Designing a nanobody against a DUF4160 domain-containing protein

The target is a DUF4160 domain-containing protein from Burkholderiales.

Target sequence: MKPKIAWVILNMPAVLPPFRAWRIVIYPNDHRPPHVHVLGVEEHARFELLCDLARVKLYSQKGFTLQQLRQLAAYLTRHIGQLCQQWENIHG

Starting nanobody, numbered sequentially along the chain: QVQLQESGGGLVQPGGSLRLSCAASGSISNLFAIGWYRQVPGKERELVATIYRSGRTNFADSARGRFTISRGNAKNTVYLQMNNLKPEDTAVYYCWSLGGGYGSGSTWGQGTQVTVSS

Modelled complex:
Amino acid sequence: MKPKIAWVILNMPAVLPPFRAWRIVIYPNDHRPPHVHVLGVEEHARFELLCDLARVKLYSQKGFTLQQLRQLAAYLTRHIGQLCQQWENIHG
Amino acid sequence: QVQLQESGGGLVQPGGSLRLSCAASGSISNLFAIGWYRQVPGKERELVATIYRSGRTNFADSARGRFTISRGNAKNTVYLQMNNLKPEDTAVYYCWSLGGGYGSGSTWGQGTQVTVSS
Repeated sequence: MKPKIAWVILNMPAVLPPFRAWRIVIYPNDHRPPHVHVLGVEEHARFELLCDLARVKLYSQKGFTLQQLRQLAAYLTRHIGQLCQQWENIHG
Repeated sequence: QVQLQESGGGLVQPGGSLRLSCAASGSISNLFAIGWYRQVPGKERELVATIYRSGRTNFADSARGRFTISRGNAKNTVYLQMNNLKPEDTAVYYCWSLGGGYGSGSTWGQGTQVTVSS
């Protein structure tokens, strides 16, 4: 495990329980539009939070399969209200 | 999750006004967002107006300047005042809410028909 990823996991606030081995985080220094990061050992994805539509939109990714991205989108969408509120708590 | 019930729809002539109400079965003060969508048959639901927990509001371009949104937290009700109505505003109007807690998602009302016709 690279130290940088381990440090991020330990020091960045997770906004949901991990989905499998992947952490869901909002960085305090990110800018609009609202989004979340999904972090694994070699994987990274950014999902935009479409809070007025109660959906997410994949913005970018590396290392995930299409099936994994569909599962992630479903998980994030199921919790979209919490994610939107946490984004506002951090950046609003 | 709260349950949402719309009222105030009806038939109105172009240039007229309607006020829609959305009564919630429980507290709306802790929702992330509550507001209004509309749907014309054969099209996707589209945002009309949202009021957020902070009091901030957002409007679709087609509604901005003609519609206002407000809430009465003590009455658990959200209002949409629609002025200068146009035939293009004809749709089913749905109240919509998005919770802010863990596992929260969106909730829809049953809808109320607004028809703008001469």

Every structure and every effect on binding described here is a computed prediction, and none has been measured.

The first design changes Tyr102 to His in the nanobody's CDR3, and predicted affinity falls. The tyrosine lies against the target's Leu16, Pro17, His79 and Gln82, whereas with histidine the complex cannot be modelled with confidence. A smaller, more polar ring probably covers that partly hydrophobic patch less well. The starting sequence remains the template, the best design so far and the one on which the next edit is made.

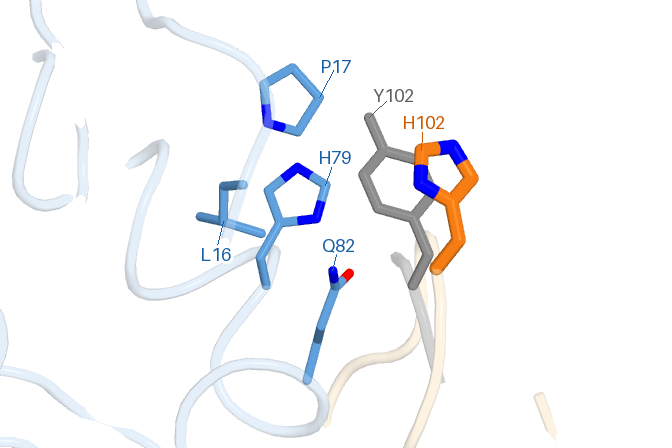
Tyr102 to His, with the old side chain in gray, the new one in orange, and the target's Leu16, Pro17, His79 and Gln82 in blue. Each close-up shows one of several predicted models, with close polar atoms joined by dashes; only those that persist from model to model count as bonds in the text.

Gly99 to Asn, also in CDR3, leaves predicted affinity about the same. Either residue only grazes the target's Gly81 and Gln82. Further along the loop, the binder's Ser104 gains a hydrogen bond to the backbone of target Gln82, while Tyr102 comes away from target His79 and Gln82. These changes may offset each other, and the glycine stays.

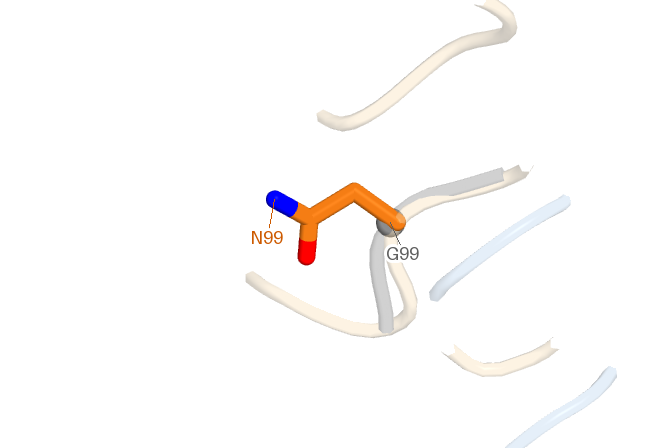
Gly99 to Asn, with no target residue near enough to be drawn.

With Gly105 to Tyr, the design is expected to be a weaker binder. This CDR3 glycine has no consistent contact with the target, and the tyrosine variant gives no reliable pose, so the contacts offer no explanation. The loop may need glycine's flexibility here, or may lack room for a ring. The edit is dropped.

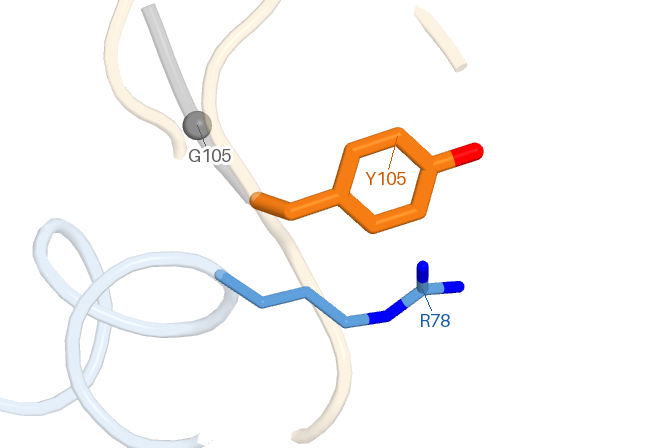
Gly105 to Tyr, shown with the target's Arg78.

Tyr52 to Arg, in CDR2, is predicted to strengthen binding greatly. The tyrosine makes a hydrogen bond to the target's Asp52, which happens to share its number. Arginine forms salt bridges with both that aspartate and the target's Glu88, and a long, positively charged side chain seems well suited to reaching the two carboxylates. Around it, the binder's Thr50 gains a hydrogen bond to target Asp52 and Asn58 settles against the same residue, though the binder's Arg56 gives up its own salt bridge to Glu88. This design becomes the template.

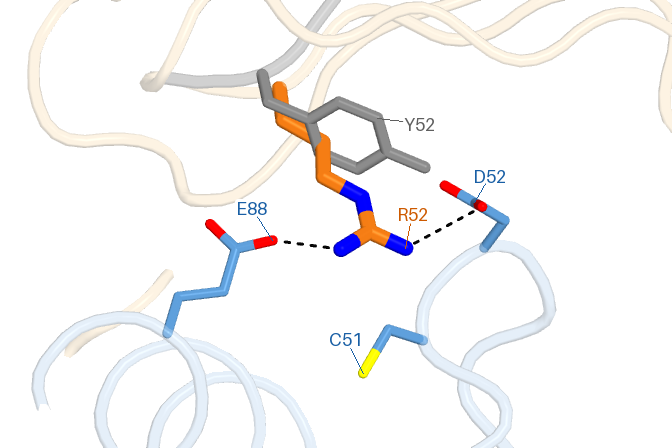
Tyr52 to Arg, with the target's Cys51, Asp52 and Glu88.

The next design takes Ser106 to Glu in CDR3, and predicted affinity rises. Serine only brushes Ala54, a strand residue of the target. The longer glutamate rests against that alanine and reaches the target's Arg55 to form a salt bridge. Both the added reach and the complementary charge plausibly help, and Glu106 joins Arg52 in the template.

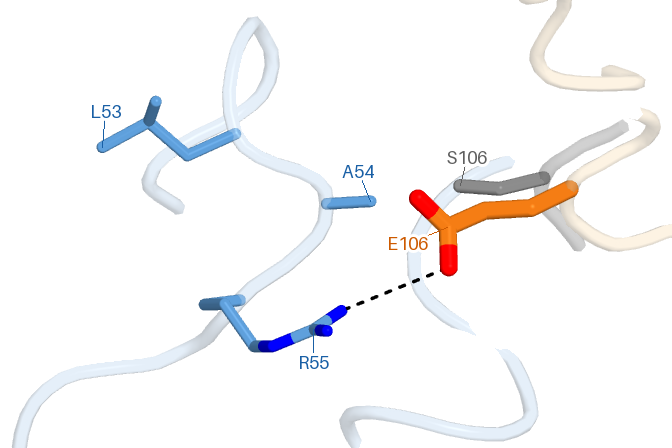
Ser106 to Glu, beside the target's Leu53, Ala54 and Arg55.

At the same position, Glu106 to Ile is inferior by the score. Isoleucine keeps the contact with target Ala54 but cannot pair with Arg55, and the binder's Leu47 and Trp96 both lose their packing against target Asp52. Covering the alanine with a hydrophobic group is apparently not enough to replace the glutamate, which is retained.

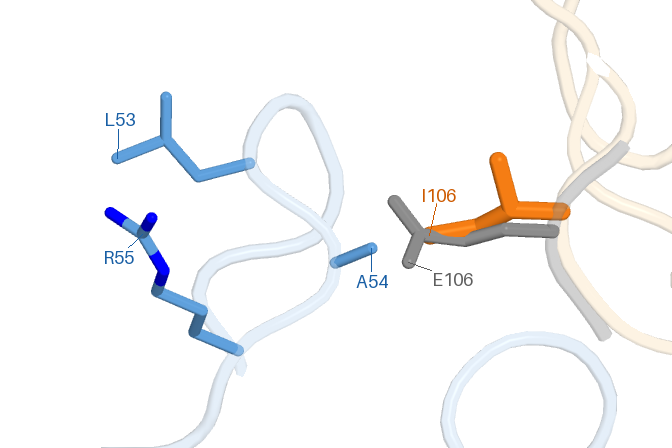
Glu106 to Ile, beside the target's Leu53, Ala54 and Arg55.

Ser104 to Thr makes no appreciable difference to predicted affinity. Both residues at this CDR3 position make only glancing contact with the target's Arg78. Threonine keeps the hydroxyl and adds a methyl group that seems to find nothing to do, so the template is unchanged.

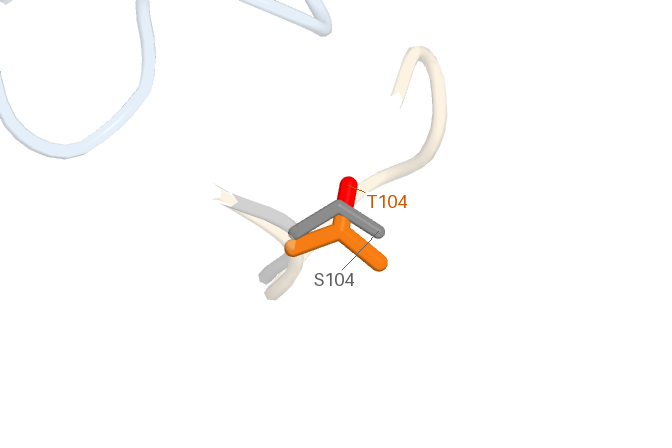
Ser104 to Thr, with no target residue within drawing range.

Changing the binder's Arg52 to Asp is predicted to weaken binding. The salt bridges to the target's Asp52 and Glu88 disappear, and the new aspartate hardly meets the target, as one would expect of a carboxylate facing other carboxylates. The whole pose shifts. The binder's Ala33, Trp96 and Leu98 pick up contacts with target Asp52, Leu53 and Cys51 respectively, but Phe32 leaves target Cys51 and Glu88, and the framework residue Tyr37 loses its hydrogen bond to the backbone of target Asp52. The arginine stays.

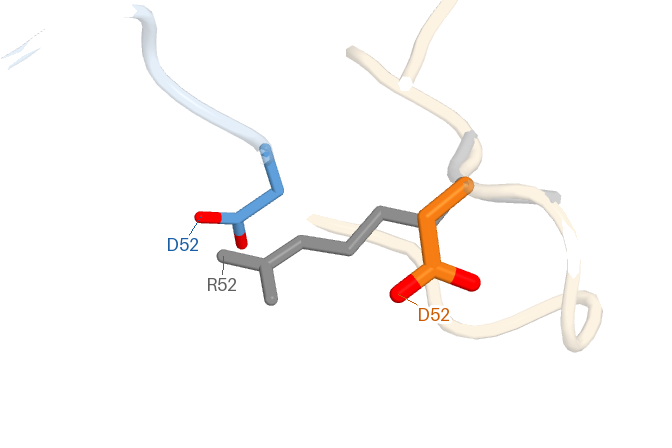
Arg52 to Asp near the target's Asp52, with the old binder superimposed on the new pose.

Back in CDR3, Gly103 to His is level with the template by the score. The glycine skims the target's His79 and Gln82, and the histidine finds no lasting partner. Its neighbors trade contacts: Ser104 gains hydrogen bonds to the backbone of target Arg78 and Gly81 and lies against His79, while Tyr102 loses target Pro17, His79 and Gln82. The loop appears to have more than one comparable way of meeting this surface. The edit is not kept.

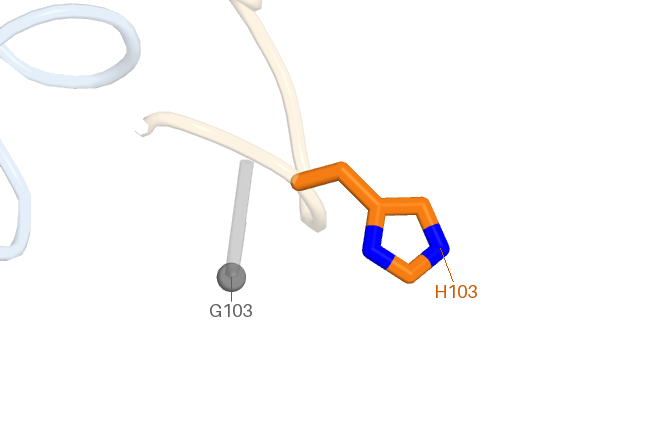
Gly103 to His, with no target residue close enough to appear.

Gly103 to Arg also leaves predicted affinity essentially where it was. The arginine does lie against the target's His79, which glycine only grazes, but it forms no salt bridge. Position 103 seems to accept large side chains without profiting from them, and the template keeps its glycine.

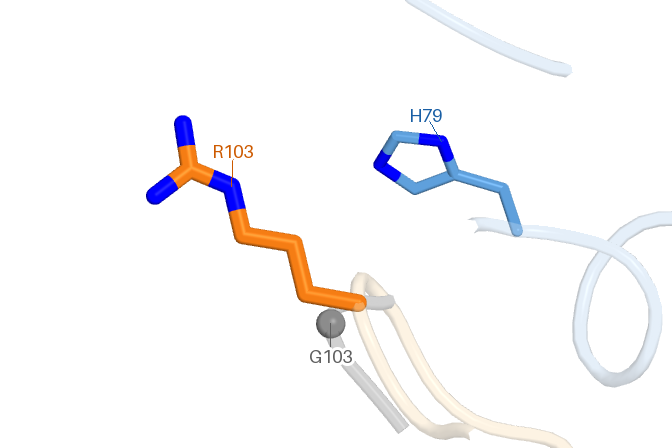
Gly103 to Arg, shown with the target's His79.

With Leu98 to Arg, predicted affinity is far lower. In the template this CDR3 leucine sits against the target's Ala54, Ile80 and Gly81, a nonpolar patch where a strand and a helix come together. The arginine variant yields no trustworthy pose. The likely trouble is that a long, charged side chain has to fit where none of leucine's partners can compensate its charge. Leu98 is retained.

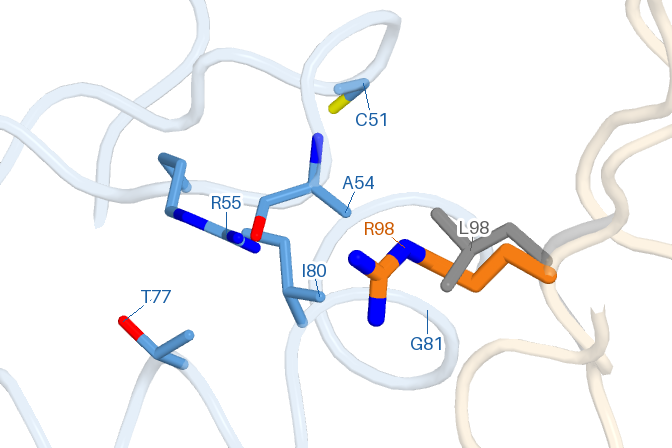
Leu98 to Arg, with the variant laid onto the earlier pose among the target's Cys51, Ala54, Arg55, Thr77, Ile80 and Gly81.

The design with Arg52 to Phe is expected to be a much weaker binder. Phenylalanine cannot make arginine's salt bridges to the target's Asp52 and Glu88, and no dependable pose emerges. It also lacks the hydroxyl with which the original tyrosine bonded to the aspartate. Taken together, the variants suggest that this position needs a hydrogen-bond donor, preferably a positively charged one, and that bulk alone does not serve. The template keeps Arg52.

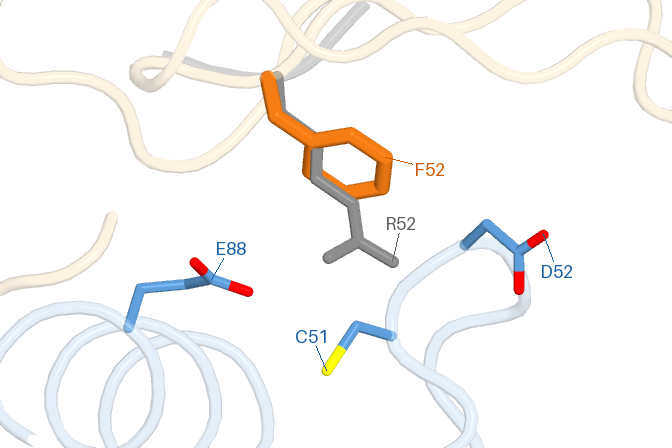
Arg52 to Phe, with the target's Cys51, Asp52 and Glu88.

Nearby in CDR2, Thr50 to Glu makes predicted affinity fall sharply. The threonine sits snugly against the target's Asp52 and hydrogen-bonds to it, while the glutamate variant cannot be placed with confidence. A larger side chain that brings negative charge right up to the aspartate probably both crowds and repels it. The edit is discarded.

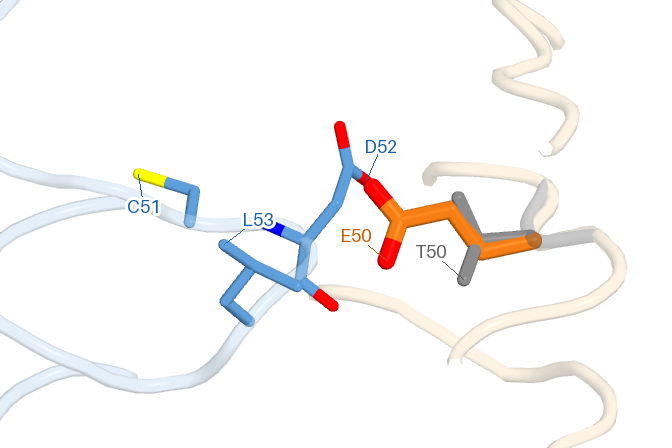
Thr50 to Glu, with the variant laid onto the earlier pose beside the target's Cys51, Asp52 and Leu53.

Gly100 to Val, in CDR3, has no clear effect on predicted binding. Glycine is only in fleeting contact with the target's Gly81, Gln82 and Gln85. Valine makes a firmer contact with Gln85, but the binder's Tyr102 loses its contact with Gln82. The exchange looks roughly even, and the template stands.

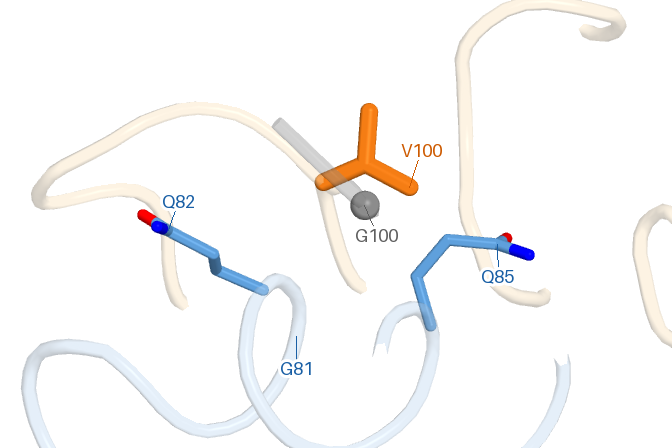
Gly100 to Val, next to the target's Gly81, Gln82 and Gln85.

Thr50 to Lys is far inferior by the score. Lysine does replace threonine's hydrogen bond and packing with a salt bridge to the target's Asp52. However, the binder's Arg52 loses its salt bridge to that aspartate, Asn58 loses its hydrogen bond to it, and Leu47 no longer rests against it. New backbone hydrogen bonds from the binder's Gly103 and Ser104 to target His79 and Gly81 do not make up the difference. Since long side chains of either charge fare badly at position 50, I infer that it needs a small residue that lets its neighbors share the aspartate. Thr50 stays.

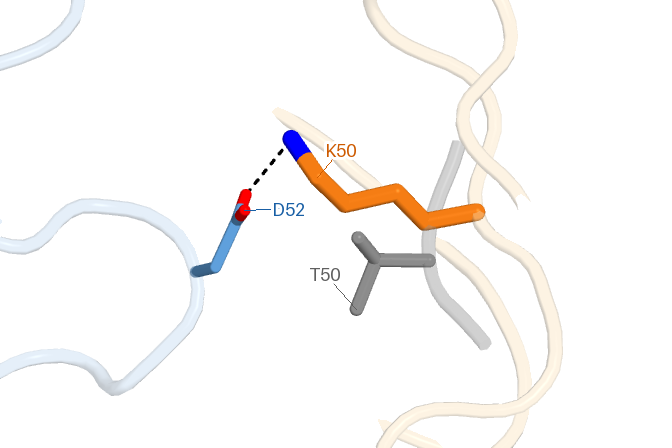
Thr50 to Lys, shown with the target's Asp52.

In CDR1, Phe32 to Ile gives a design whose predicted affinity is higher. The phenylalanine spreads over the target's Cys51, Cys84, Gln85 and Glu88. Isoleucine keeps Cys84 and Gln85, adds Gly81 and lets go of the other two. The binder's Leu98 now reaches Cys51 and Cys84, and its Arg53 forms a salt bridge with Glu88. Against that, Leu98 leaves target Ala54, Asn58 stops packing against target Asp52, and Tyr102 leaves target Pro17. The smaller, branched side chain may fit the helix better while opening room for its neighbors. Ile32 goes into the template.

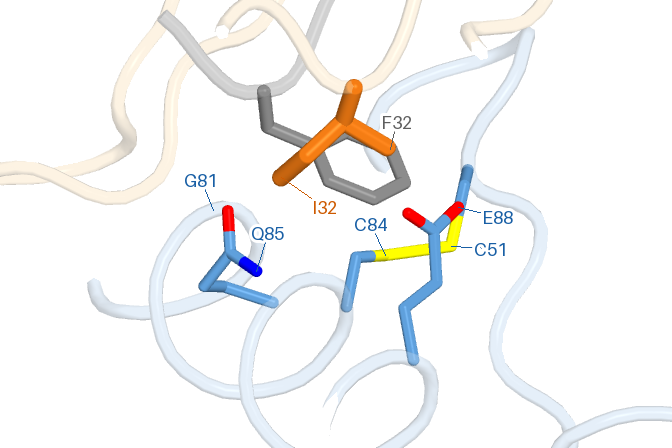
Phe32 to Ile, among the target's Cys51, Gly81, Cys84, Gln85 and Glu88.

One residue along, Ala33 to Ile is superior by the score. Alanine scarcely reaches the target's Asp52, whereas isoleucine packs against Cys51, a residue that suits a hydrophobic partner. Some contacts go: the binder's Ile32 loses target Gly81, Leu47 loses target Asp52, and Arg52 loses its salt bridge to Glu88 while keeping the one to the aspartate. Better filling of the space beside the cysteine presumably outweighs these losses. The edit is carried forward.

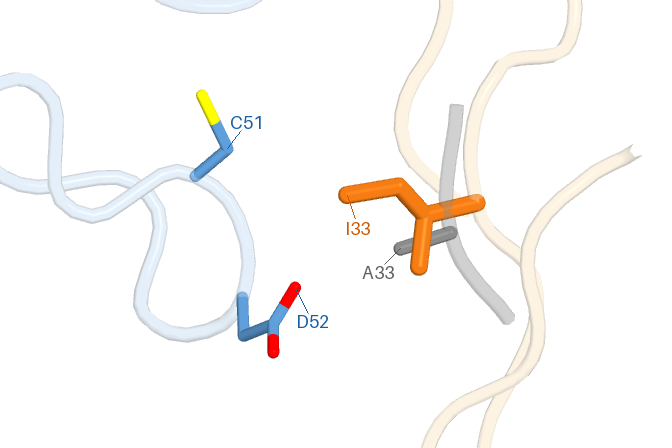
Ala33 to Ile, with the target's Cys51 and Asp52.

Returning Glu106 to Ser lowers predicted affinity. In this template the glutamate lies against the target's Ala54, though its salt bridge to Arg55 is no longer evident. Serine has no stable contact, and the binder's Ser104 loses its backbone hydrogen bonds to target Arg78 and Gly81. Glutamate may therefore help to seat this stretch of CDR3 as well as supplying a charge, and it is kept.

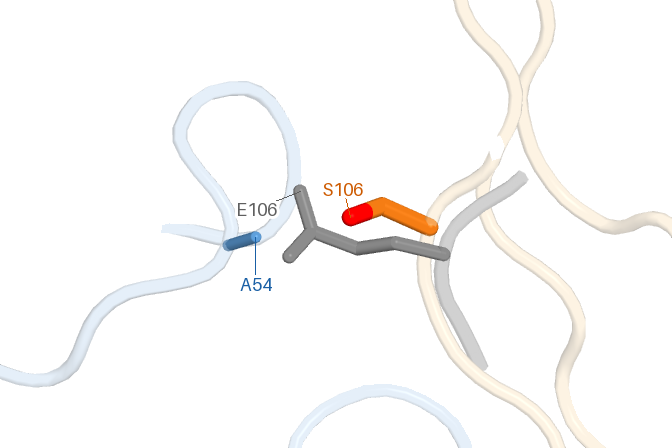
Glu106 to Ser, shown with the target's Ala54.

With Gly99 to Asp, predicted affinity is about unchanged. Like glycine, and like asparagine earlier, aspartate stays at the fringe of the target's Gly81 and Gln82. The side chain seems too peripheral for its charge to matter, and the edit is not adopted.

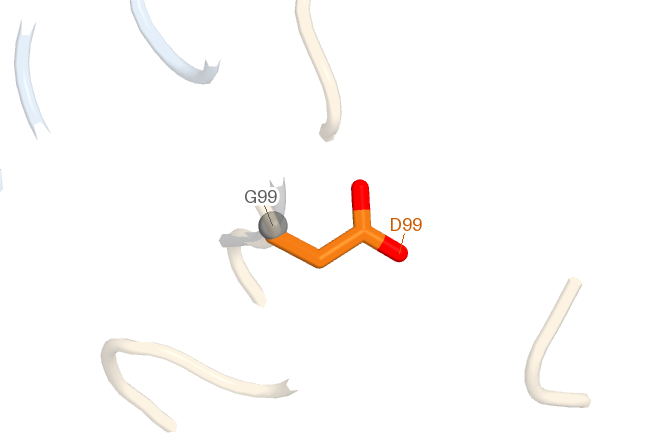
Gly99 to Asp, with no target residue near enough to be shown.

The best design overall carries Tyr52 to Arg, Ser106 to Glu, Phe32 to Ile and Ala33 to Ile. Its interface is modelled with confidence, and it is expected to be a far stronger binder than the starting nanobody.

Final sequence: QVQLQESGGGLVQPGGSLRLSCAASGSISNLIIIGWYRQVPGKERELVATIRRSGRTNFADSARGRFTISRGNAKNTVYLQMNNLKPEDTAVYYCWSLGGGYGSGETWGQGTQVTVSS

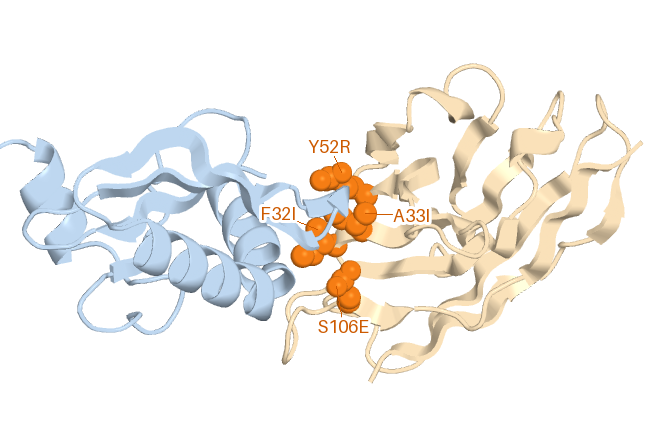
The whole final complex, with the target in pale blue, the binder in pale orange, and the side chains that differ from the start as orange spheres.

What the predictions favor, above all, is a well-fitted set of partners around the target's Asp52. On the binder, that means arginine at 52 for the salt bridge, a small threonine at 50 and Asn58 for hydrogen bonds, Tyr37 bonding to the aspartate's backbone, and Trp96 packed alongside. Next to this polar center they favor aliphatic side chains, with Ile32, Ile33 and Leu98 together covering the target's Cys51, Gly81, Cys84 and Gln85. At the edges, glutamate at 106 is preferred beside target Ala54 and Arg55. In the final model the binder's Ser104 also bonds through its backbone to target Arg78 and Gly81, Asn30 hydrogen-bonds to target Gln85, Leu47 rests on target Leu53, and Arg56 pairs with target Glu88 despite lying near the like-charged target Arg32.

The predictions disfavor aspartate or phenylalanine at binder position 52, a long charged residue at 50 even when it makes a salt bridge, arginine in place of Leu98, and serine or isoleucine at 106. Histidine at 102 and tyrosine at 105 are also unfavorable, although both were tried only on the starting sequence. Positions 99, 100, 103 and 104 tolerate the substitutions tried, with little predicted gain or loss.